# Polar and nonpolar recognition on a SnoaL-like domain

A surface that mixes charged, polar and nonpolar groups poses a problem of matching. Covering its hydrocarbon releases water, but any polar group buried along the way needs a new partner. The target here, a SnoaL-like domain-containing protein, offers such a surface, with arginines and glutamates set among leucines, valines and aromatic rings.

Target sequence: MHDTDIKRPVREQLDAYNARDIERFMSWWADDCQYYAFPSTLLADGAAQIRERHVERFKEPGLHGRLIKRMVVGNMVVDQEVVTRRFPEGPGEVDVIAIYEVEADKIARAWFKQGTPRIG

Starting binder, a 90-residue minibinder: GAERITLRTLESLVRQAREIARVVGGMEGELSGEAREAYRDFLEVHREFERRYRALRARGREEVSEAEEELYRRALRVYIRLADKVFPTR

Folding the sequences together gives this model.
């Protein structure tokens, strides 16, 4: 079975995300990690690209991912979140499914699917 | 320590950009406001980045120059901005 907390990298990186702490956030991603828009659009290939993406995102006031539910199956973690952020139409919220594959206590791959934003 | 931009790094971004271009091009008529402007910026930078990458490959160069690193970082920022508006994630 597992002697490792598969959820820990995911939990810790979400906490870092919500603190907008780029160094702590990046410490939970593998060097060769991959980041997708579900199902298969590769948005970032490797930690350097994920960092560049999140340096910009972490400048946003009010940025916050609220965890609703977390599931674990094997080395996969699935989070249901409500994310507060700025959209082209203005500030708002959106439901998100975040899927993570965890290897060696780091996030190796991630997929995100967003619902329809609620503006205002 | 600094991040190293390698030929493999450039190749990866080119492939990502080609996929983004394919998907977003299929929905271009639905883009408006900031997304449409981001797409126009993306096309311009993507064209320049693609051209430079092909020239590098054609000459058999293995090392990435400072100018190529700068173009890579500019391209990455533009690609991220478009992706953020079209492929929402967290």
């Amino acid at each position: 079975m597992h002697d490792t907390d598969i959820k820990r990298p995911v939990r810790e990186q979400l906490d870092a995300y919500n603190a907008r702490d780029i160094e702590r956030f990046m410490s939970w991603w593998a060097d060769d990690c991959q980041y997708y828009a579900f199902p298969s659009t590769l948005l970032a290939d490797g930690a350097a690209q994920i960092r560049e993406r999140h340096v910009e995102r972490f400048k946003e006031p009010g940025l916050h991912g609220r965890l609703i539910k977390r599931m674990v199956v094997g080395n996969m973690v699935v989070d249901q979140e409500v994310v507060t952020r700025r959209f082209p139409e203005g500030p708002g919220e959106v439901d998100v499914i975040a899927i993570y594959e965890v290897e060696a206590d780091k996030i190796a791959r991630a997929w995100f699917k967003q619902g329809t934003p609620r503006i205002g | 320590g600094a991040e190293r931009i390698t030929l493999r790094t450039l190749e990866s971004l080119v492939r990502q950009a080609r996929e983004i271009a394919r998907v977003v091009g299929g929905m271009e008529g639905e883009l408006s406001g900031e997304a449409r402007e981001a797409y126009r910026d993306f096309l311009e930078v993507h064209r320049e980045f693609e051209r430079r990458y092909r020239a590098l490959r054609a000459r058999g160069r293995e090392e990435v120059s400072e100018a190529e690193e700068e173009l890579y970082r500019r391209a990455l920022r533009v690609y991220i901005r478009l992706a953020d508006k079209v492929f929402p994630t967290r």

All structures are computed, and every statement about binding is a prediction drawn from a modeled interface, not a measurement. Each trial alters the incumbent, the best design so far, and is judged against it.

## Helix 3 and the terminal residue

As a result of L76S, the first trial, predicted affinity decreases. Leu76, on the binder's helix 3, lies against Gln49 and Glu52 of a target helix, and serine only grazes them. The binder's Asp84 also loses its salt bridge to target Arg85. Even polar side chains have hydrocarbon stems, and leucine probably serves to cover them.

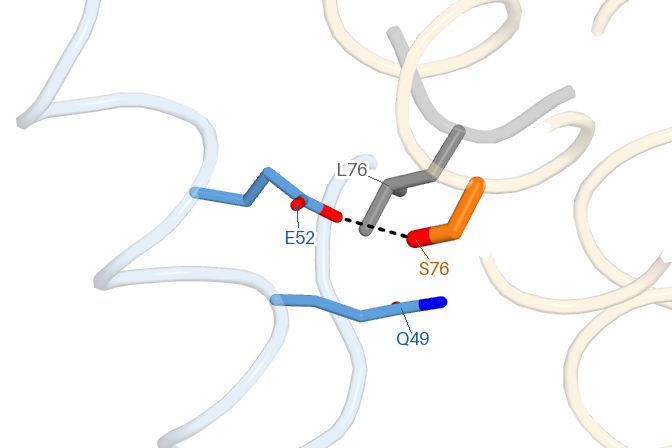
L76S beside target Gln49 and Glu52, with the old side chain gray, the new one orange and target residues blue. These views use one predicted model apiece and draw its polar contacts as dashes; the text goes by what most predictions agree on, which may be fewer bonds.

Swap in L76A and the binder ends up much weaker in the prediction. Alanine makes no lasting contact with the target, and on helix 1 the binder's Ser12 and Gln16 stop nestling against target Asp45 and Leu42. Since a polar and a nonpolar small residue both fall short, reach seems to be what matters. Leu76 stays.

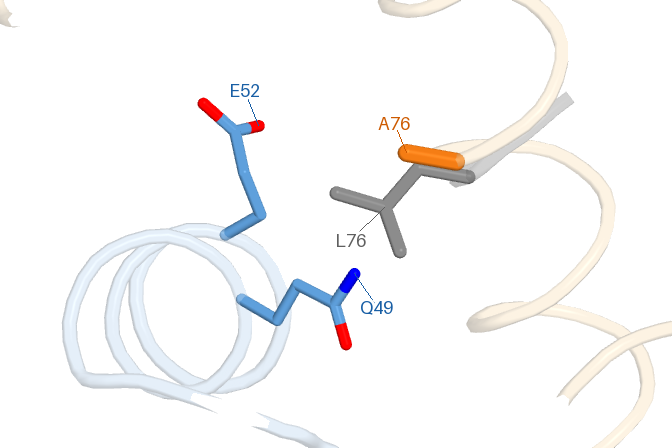
L76A with target Gln49 and Glu52.

If Y79F is introduced, the computed verdict for binding is improvement. Tyr79, on helix 3, has no stable contact, whereas phenylalanine rests against Leu43 on a target strand. Removing the hydroxyl plausibly lets the ring settle on this nonpolar side chain without stranding a polar group. Phe79 joins the incumbent.

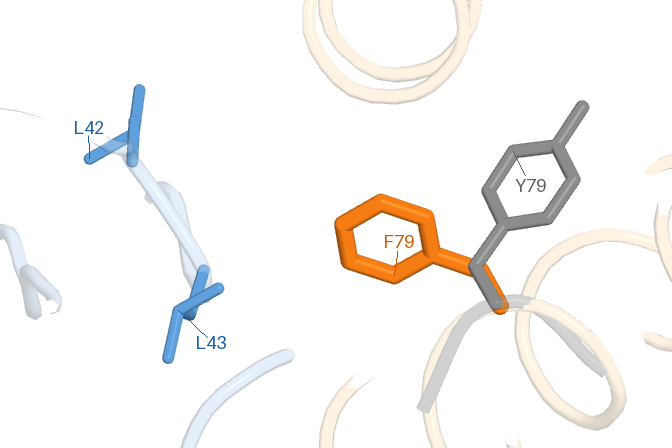
Y79F with target Leu42 and Leu43.

If R90M is introduced, binding is expected to weaken sharply. The binder's terminal Arg90 forms a salt bridge with target Glu81, hydrogen-bonds to Gln13 and Tyr100, and lies against Tyr17, Val83 and Phe112. With methionine, the binder cannot be placed reliably, so no new contacts can be described. Methionine mimics arginine's stem but not its charged tip, which suggests that the tip anchors the tail. Arg90 is retained.

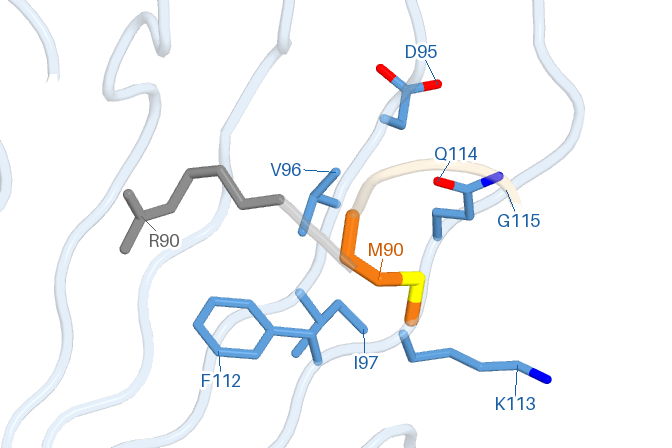
R90M laid onto the earlier design's pose, with target residues including Val96, Phe112 and Gln114.

According to the prediction, F79L makes the binder worse at holding the target. Leucine only brushes target Leu43, which phenylalanine engages. Taken with the tyrosine result, this points to a need for a broad ring without a hydroxyl, and Phe79 remains.

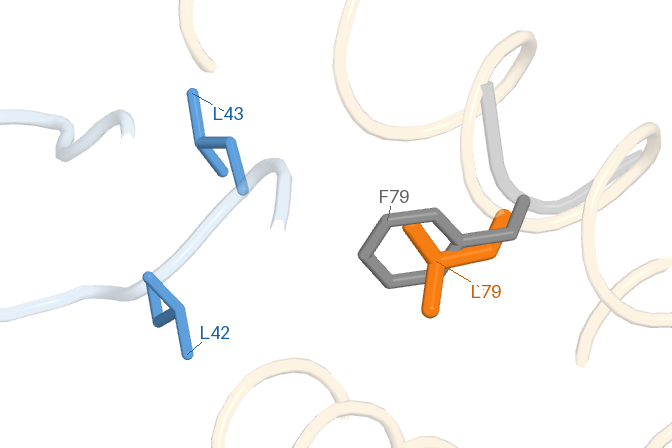
F79L with target Leu42 and Leu43.

As a result of A83S, modeled affinity increases. Ala83, a turn further along helix 3, scarcely reaches target Leu43 and Arg53. Serine hydrogen-bonds to Arg53, and the binder's Arg90 picks up a contact with target Leu14. The hydroxyl likely helps by giving the target's arginine a partner while adding little bulk. Ser83 is carried forward.

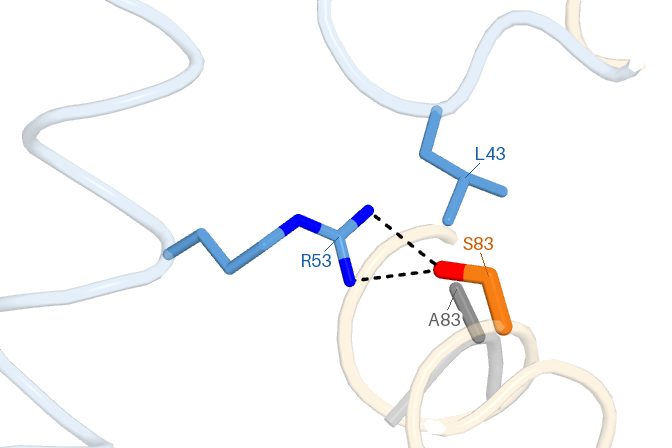
A83S with target Leu43 and Arg53.

## The tail and helix 2

Swap in T9V and T89G together and the result is a stronger predicted binder. Position 9, on helix 1, has no persistent target contact as either residue. In the tail, Thr89 hydrogen-bonds to target Tyr35, leans on that ring and Phe112, and bonds through its backbone to Arg85. Glycine trades these for a backbone hydrogen bond to target Gln114.

The surroundings shift too. The binder's Pro88 now bonds through its backbone to target Arg85, and the binder's Glu34 and Lys85 meet the target's own Pro88, although the binder's Phe87 and Arg90 shed some contacts. Glycine's flexibility may let the tail reseat, but neither substitution is tested alone, so the credit cannot be assigned. Both enter the incumbent.

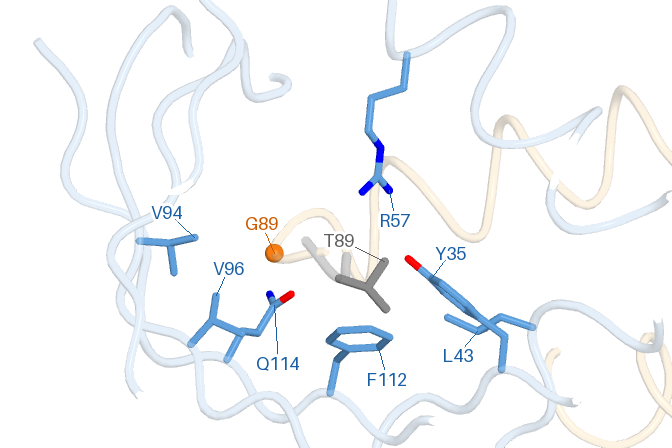
T89G with target residues including Tyr35, Phe112 and Gln114.

If R40A and E62R are introduced, the predicted verdict is impairment. Neither binder position, on helix 2 and in a loop respectively, engages the target before or after. The binder's Gln16 loses a hydrogen bond to the backbone of target Leu42, and Arg90 loses touch with target Val96. The contacts do not reveal how the effect travels or which substitution causes it. Neither is kept.

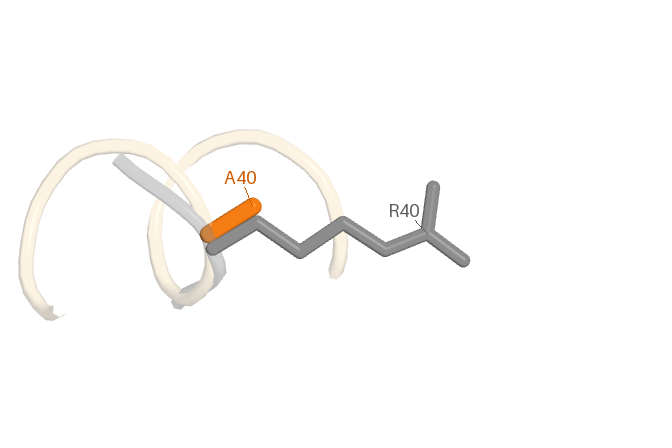
R40A, with no target residue close enough to be drawn.

If E34M is introduced, modeled binding weakens. Glu34, on the binder's helix 2, sits against Pro88 in a target loop, and methionine only skims it. The tail gains backbone hydrogen bonds to target Arg57 and Tyr17, but loses the one to Gln114 and its contact with target Phe87. A poorer fit at the loop may unsettle the tail, and Glu34 stays.

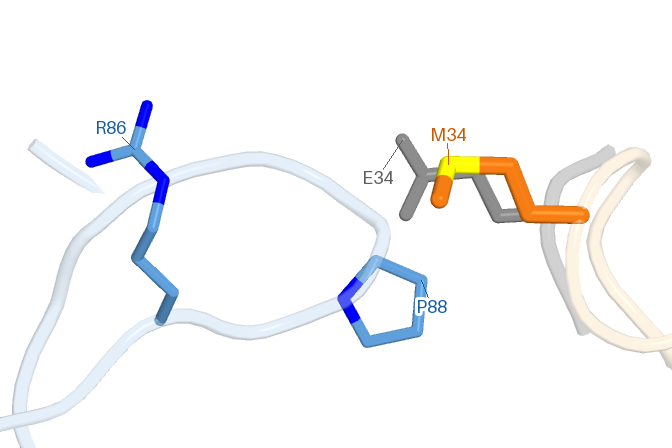
E34M with target Arg86 and Pro88.

The prediction is that G89W leaves the binder worse at holding the target. Tryptophan spreads over target Ala37, Val96, Phe112 and Gln114, but glycine's backbone bond to Gln114 disappears. The binder's Arg90 gains a backbone bond to target His54 while leaving Val96, and the binder's Lys85 parts from target Pro88. The large ring may cost the tail its preferred seating, despite the nonpolar surface it covers. Gly89 remains.

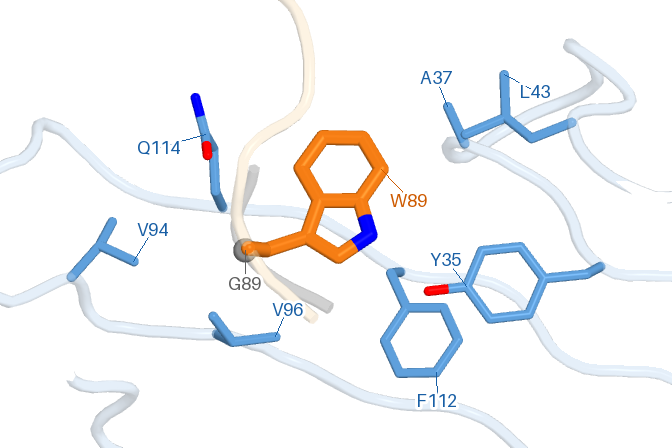
G89W with target residues including Ala37, Val96, Phe112 and Gln114.

## The rim and outer faces

With A55E, predicted affinity holds. This helix 2 position makes no regular contact with the target as either alanine or glutamate, so the added charge presumably faces water. The incumbent is unchanged.

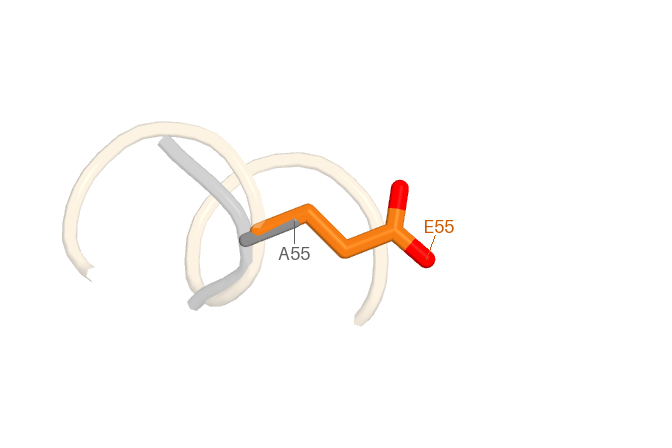
A55E, with no target residue near enough to be shown.

Swap in V23I and the design is expected to bind much like the incumbent. On helix 1, the longer isoleucine turns a glancing contact with target Thr41 into a firm one, but the binder's Glu19 loses its contact with the same threonine. One contact appears simply to replace another, and Val23 stays.

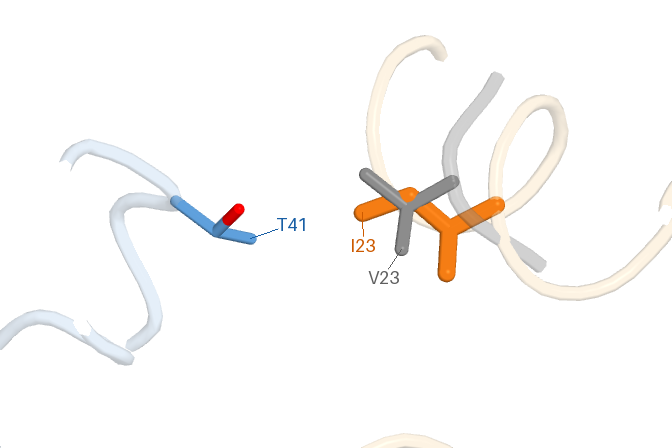
V23I with target Thr41.

If E34S is introduced, the modeled verdict is impairment. Serine hardly reaches target Pro88, and the binder's Lys85 lets go of it too. The tail gains the same backbone bonds seen with methionine, while the binder's Pro88 loses its hold on target Arg85 and Phe87. Two quite different side chains thus give a looser fit at this loop and a similar outcome. Glu34 is retained.

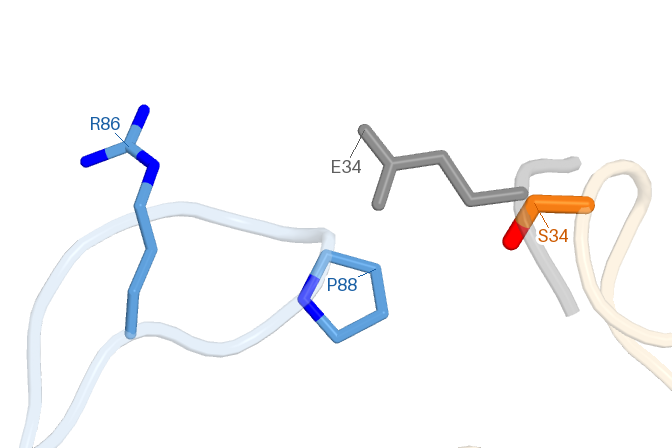
E34S with target Arg86 and Pro88.

If E11R and R59A are introduced, binding is predicted to weaken. These positions, on helices 1 and 2, stay clear of the target in both designs. Even so, the binder's Glu19 leaves target Thr41, and the tail loses its contact with target Phe87 and a backbone bond to Tyr35. Altered charge pairing within the binder could be responsible, but the contacts establish no cause. The pair is dropped.

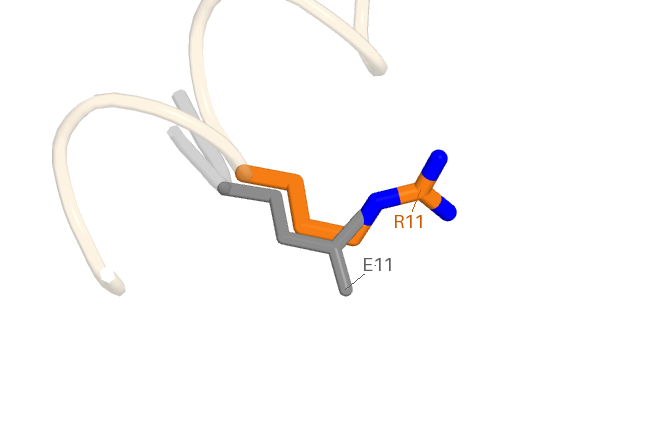
E11R, with no target residue within drawing distance.

According to the prediction, E34L makes the binder no better or worse at holding the target. Leucine rests against target Pro88 just as glutamate does. The acid is therefore probably dispensable, and fit matters more than hydrophobicity, since nonpolar methionine fares worse. With nothing gained, Glu34 stays.

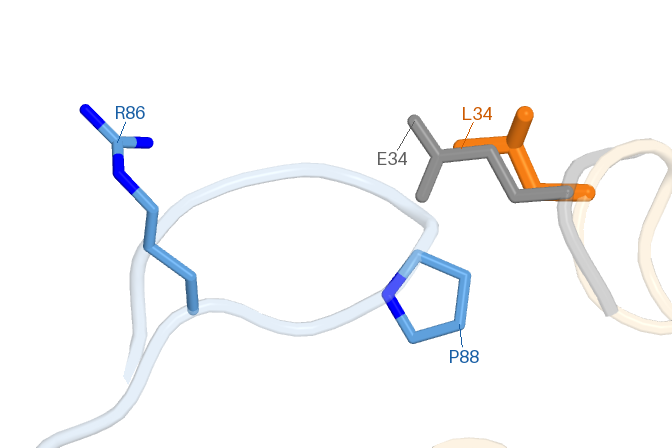
E34L with target Arg86 and Pro88.

After I20L, computed affinity holds. Ile20, on helix 1, has only a faint contact with target Leu43, and leucine has none that lasts, so little is at stake. The binder's Glu34 also slips off target Pro88, a caution that this contact alone cannot explain the results at position 34. Ile20 remains.

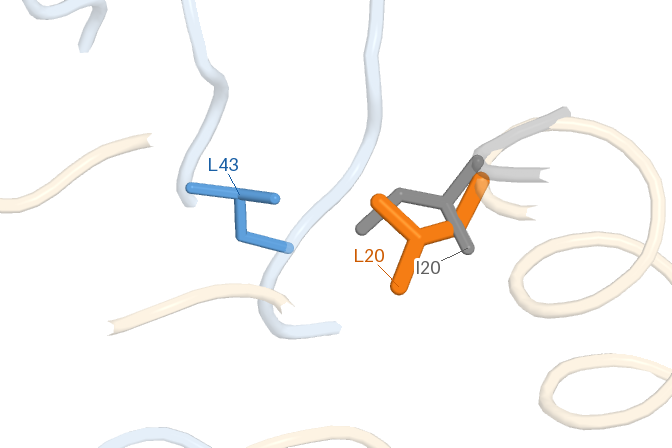
I20L with target Leu43.

Swap in E19S and predicted binding stays level with the incumbent's. Glu19, on helix 1, lies against target Thr41, whereas serine merely grazes Ser40 and Thr41. The binder's Ile20 takes up the Thr41 contact and the tail gains backbone bonds to target Arg53, while Gln16 loses its bond to the target's Leu42 backbone. These changes seem to balance, and the substitution is not adopted.

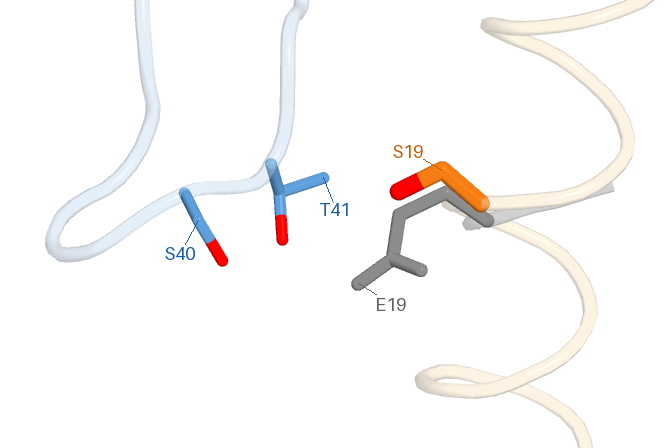
E19S with target Ser40 and Thr41.

## Polar positions on helices 1 and 3

If S83D is introduced, the predicted verdict is severe impairment. Aspartate converts serine's hydrogen bond with target Arg53 into a salt bridge and also presses against Leu43. Despite some gains in and near the tail, the binder's Phe79 loses target Leu43, Asp84 loses its salt bridge to target Arg85, and Gln16 loses its bond to the target's Leu42 backbone. A carboxylate is costly to strip of water, and beside a leucine and another aspartate it probably costs more than the new ion pair returns. Ser83 stays.

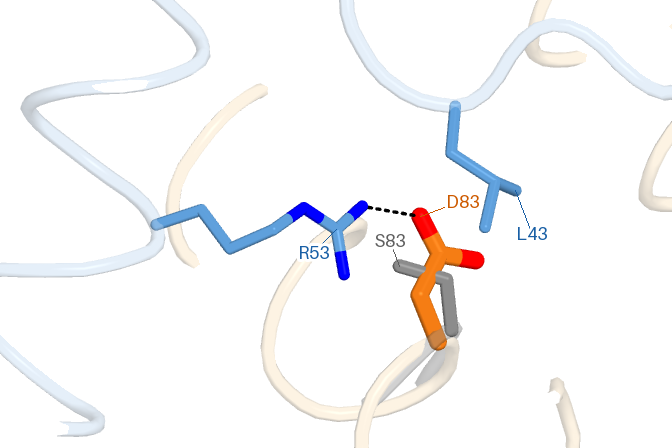
S83D with target Leu43 and Arg53.

If Q16M and D84G are introduced, binding is expected to weaken greatly. Gln16, on helix 1, hydrogen-bonds to target Gln49 and to the backbone of Leu42 and Leu43, while methionine offers only nonpolar contact with Leu43. Asp84, on helix 3, forms salt bridges with target Arg57 and Arg85, albeit near the like-charged Glu60. Glycine forfeits these and may also loosen the helix. The binder's Tyr72 and Phe79 lose target Gln49 and Leu43 as well. Either substitution could account for the decline, and neither is kept.

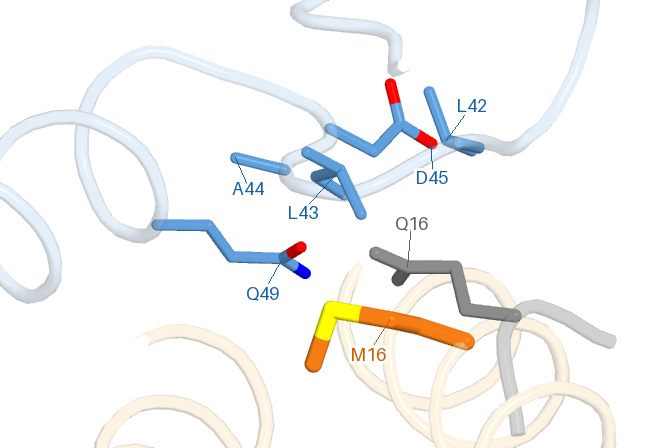
Q16M with target Leu42, Leu43, Ala44, Asp45 and Gln49.

## What the target asks of a binder

The best design overall carries T9V, Y79F, A83S and T89G. It is predicted to bind far better than the start, with a confidently modeled interface.

Final sequence: GAERITLRVLESLVRQAREIARVVGGMEGELSGEAREAYRDFLEVHREFERRYRALRARGREEVSEAEEELYRRALRVFIRLSDKVFPGR

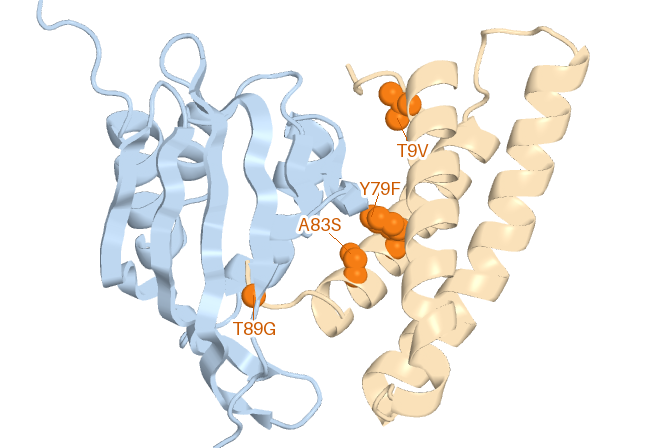
The final complex, with the target pale blue, the binder pale orange and side chains that differ from the start as orange spheres.

The predictions favor a binder whose Arg90 pairs with target Glu81 amid aromatic and aliphatic side chains, preceded by a small, flexible residue at 89, where glycine outperforms tryptophan. On helix 3 they favor leucine at 76 to cover target Gln49 and Glu52, phenylalanine at 79 against Leu43, and a small, neutral hydrogen-bonding residue at 83 for Arg53. Gln16 and Asp84 are best preserved for their hydrogen bonds and salt bridges, though they are tested only together. At binder position 34, glutamate or leucine suits target Pro88, while positions 19, 20, 23 and 55 tolerate the substitutions tried.

The models disfavor removing the charge at 90, shortening 76, or placing an acid at 83, and they warn that changing charges away from the interface can carry a cost. An added contact or salt bridge appears to help only when the neighboring interactions can accommodate it.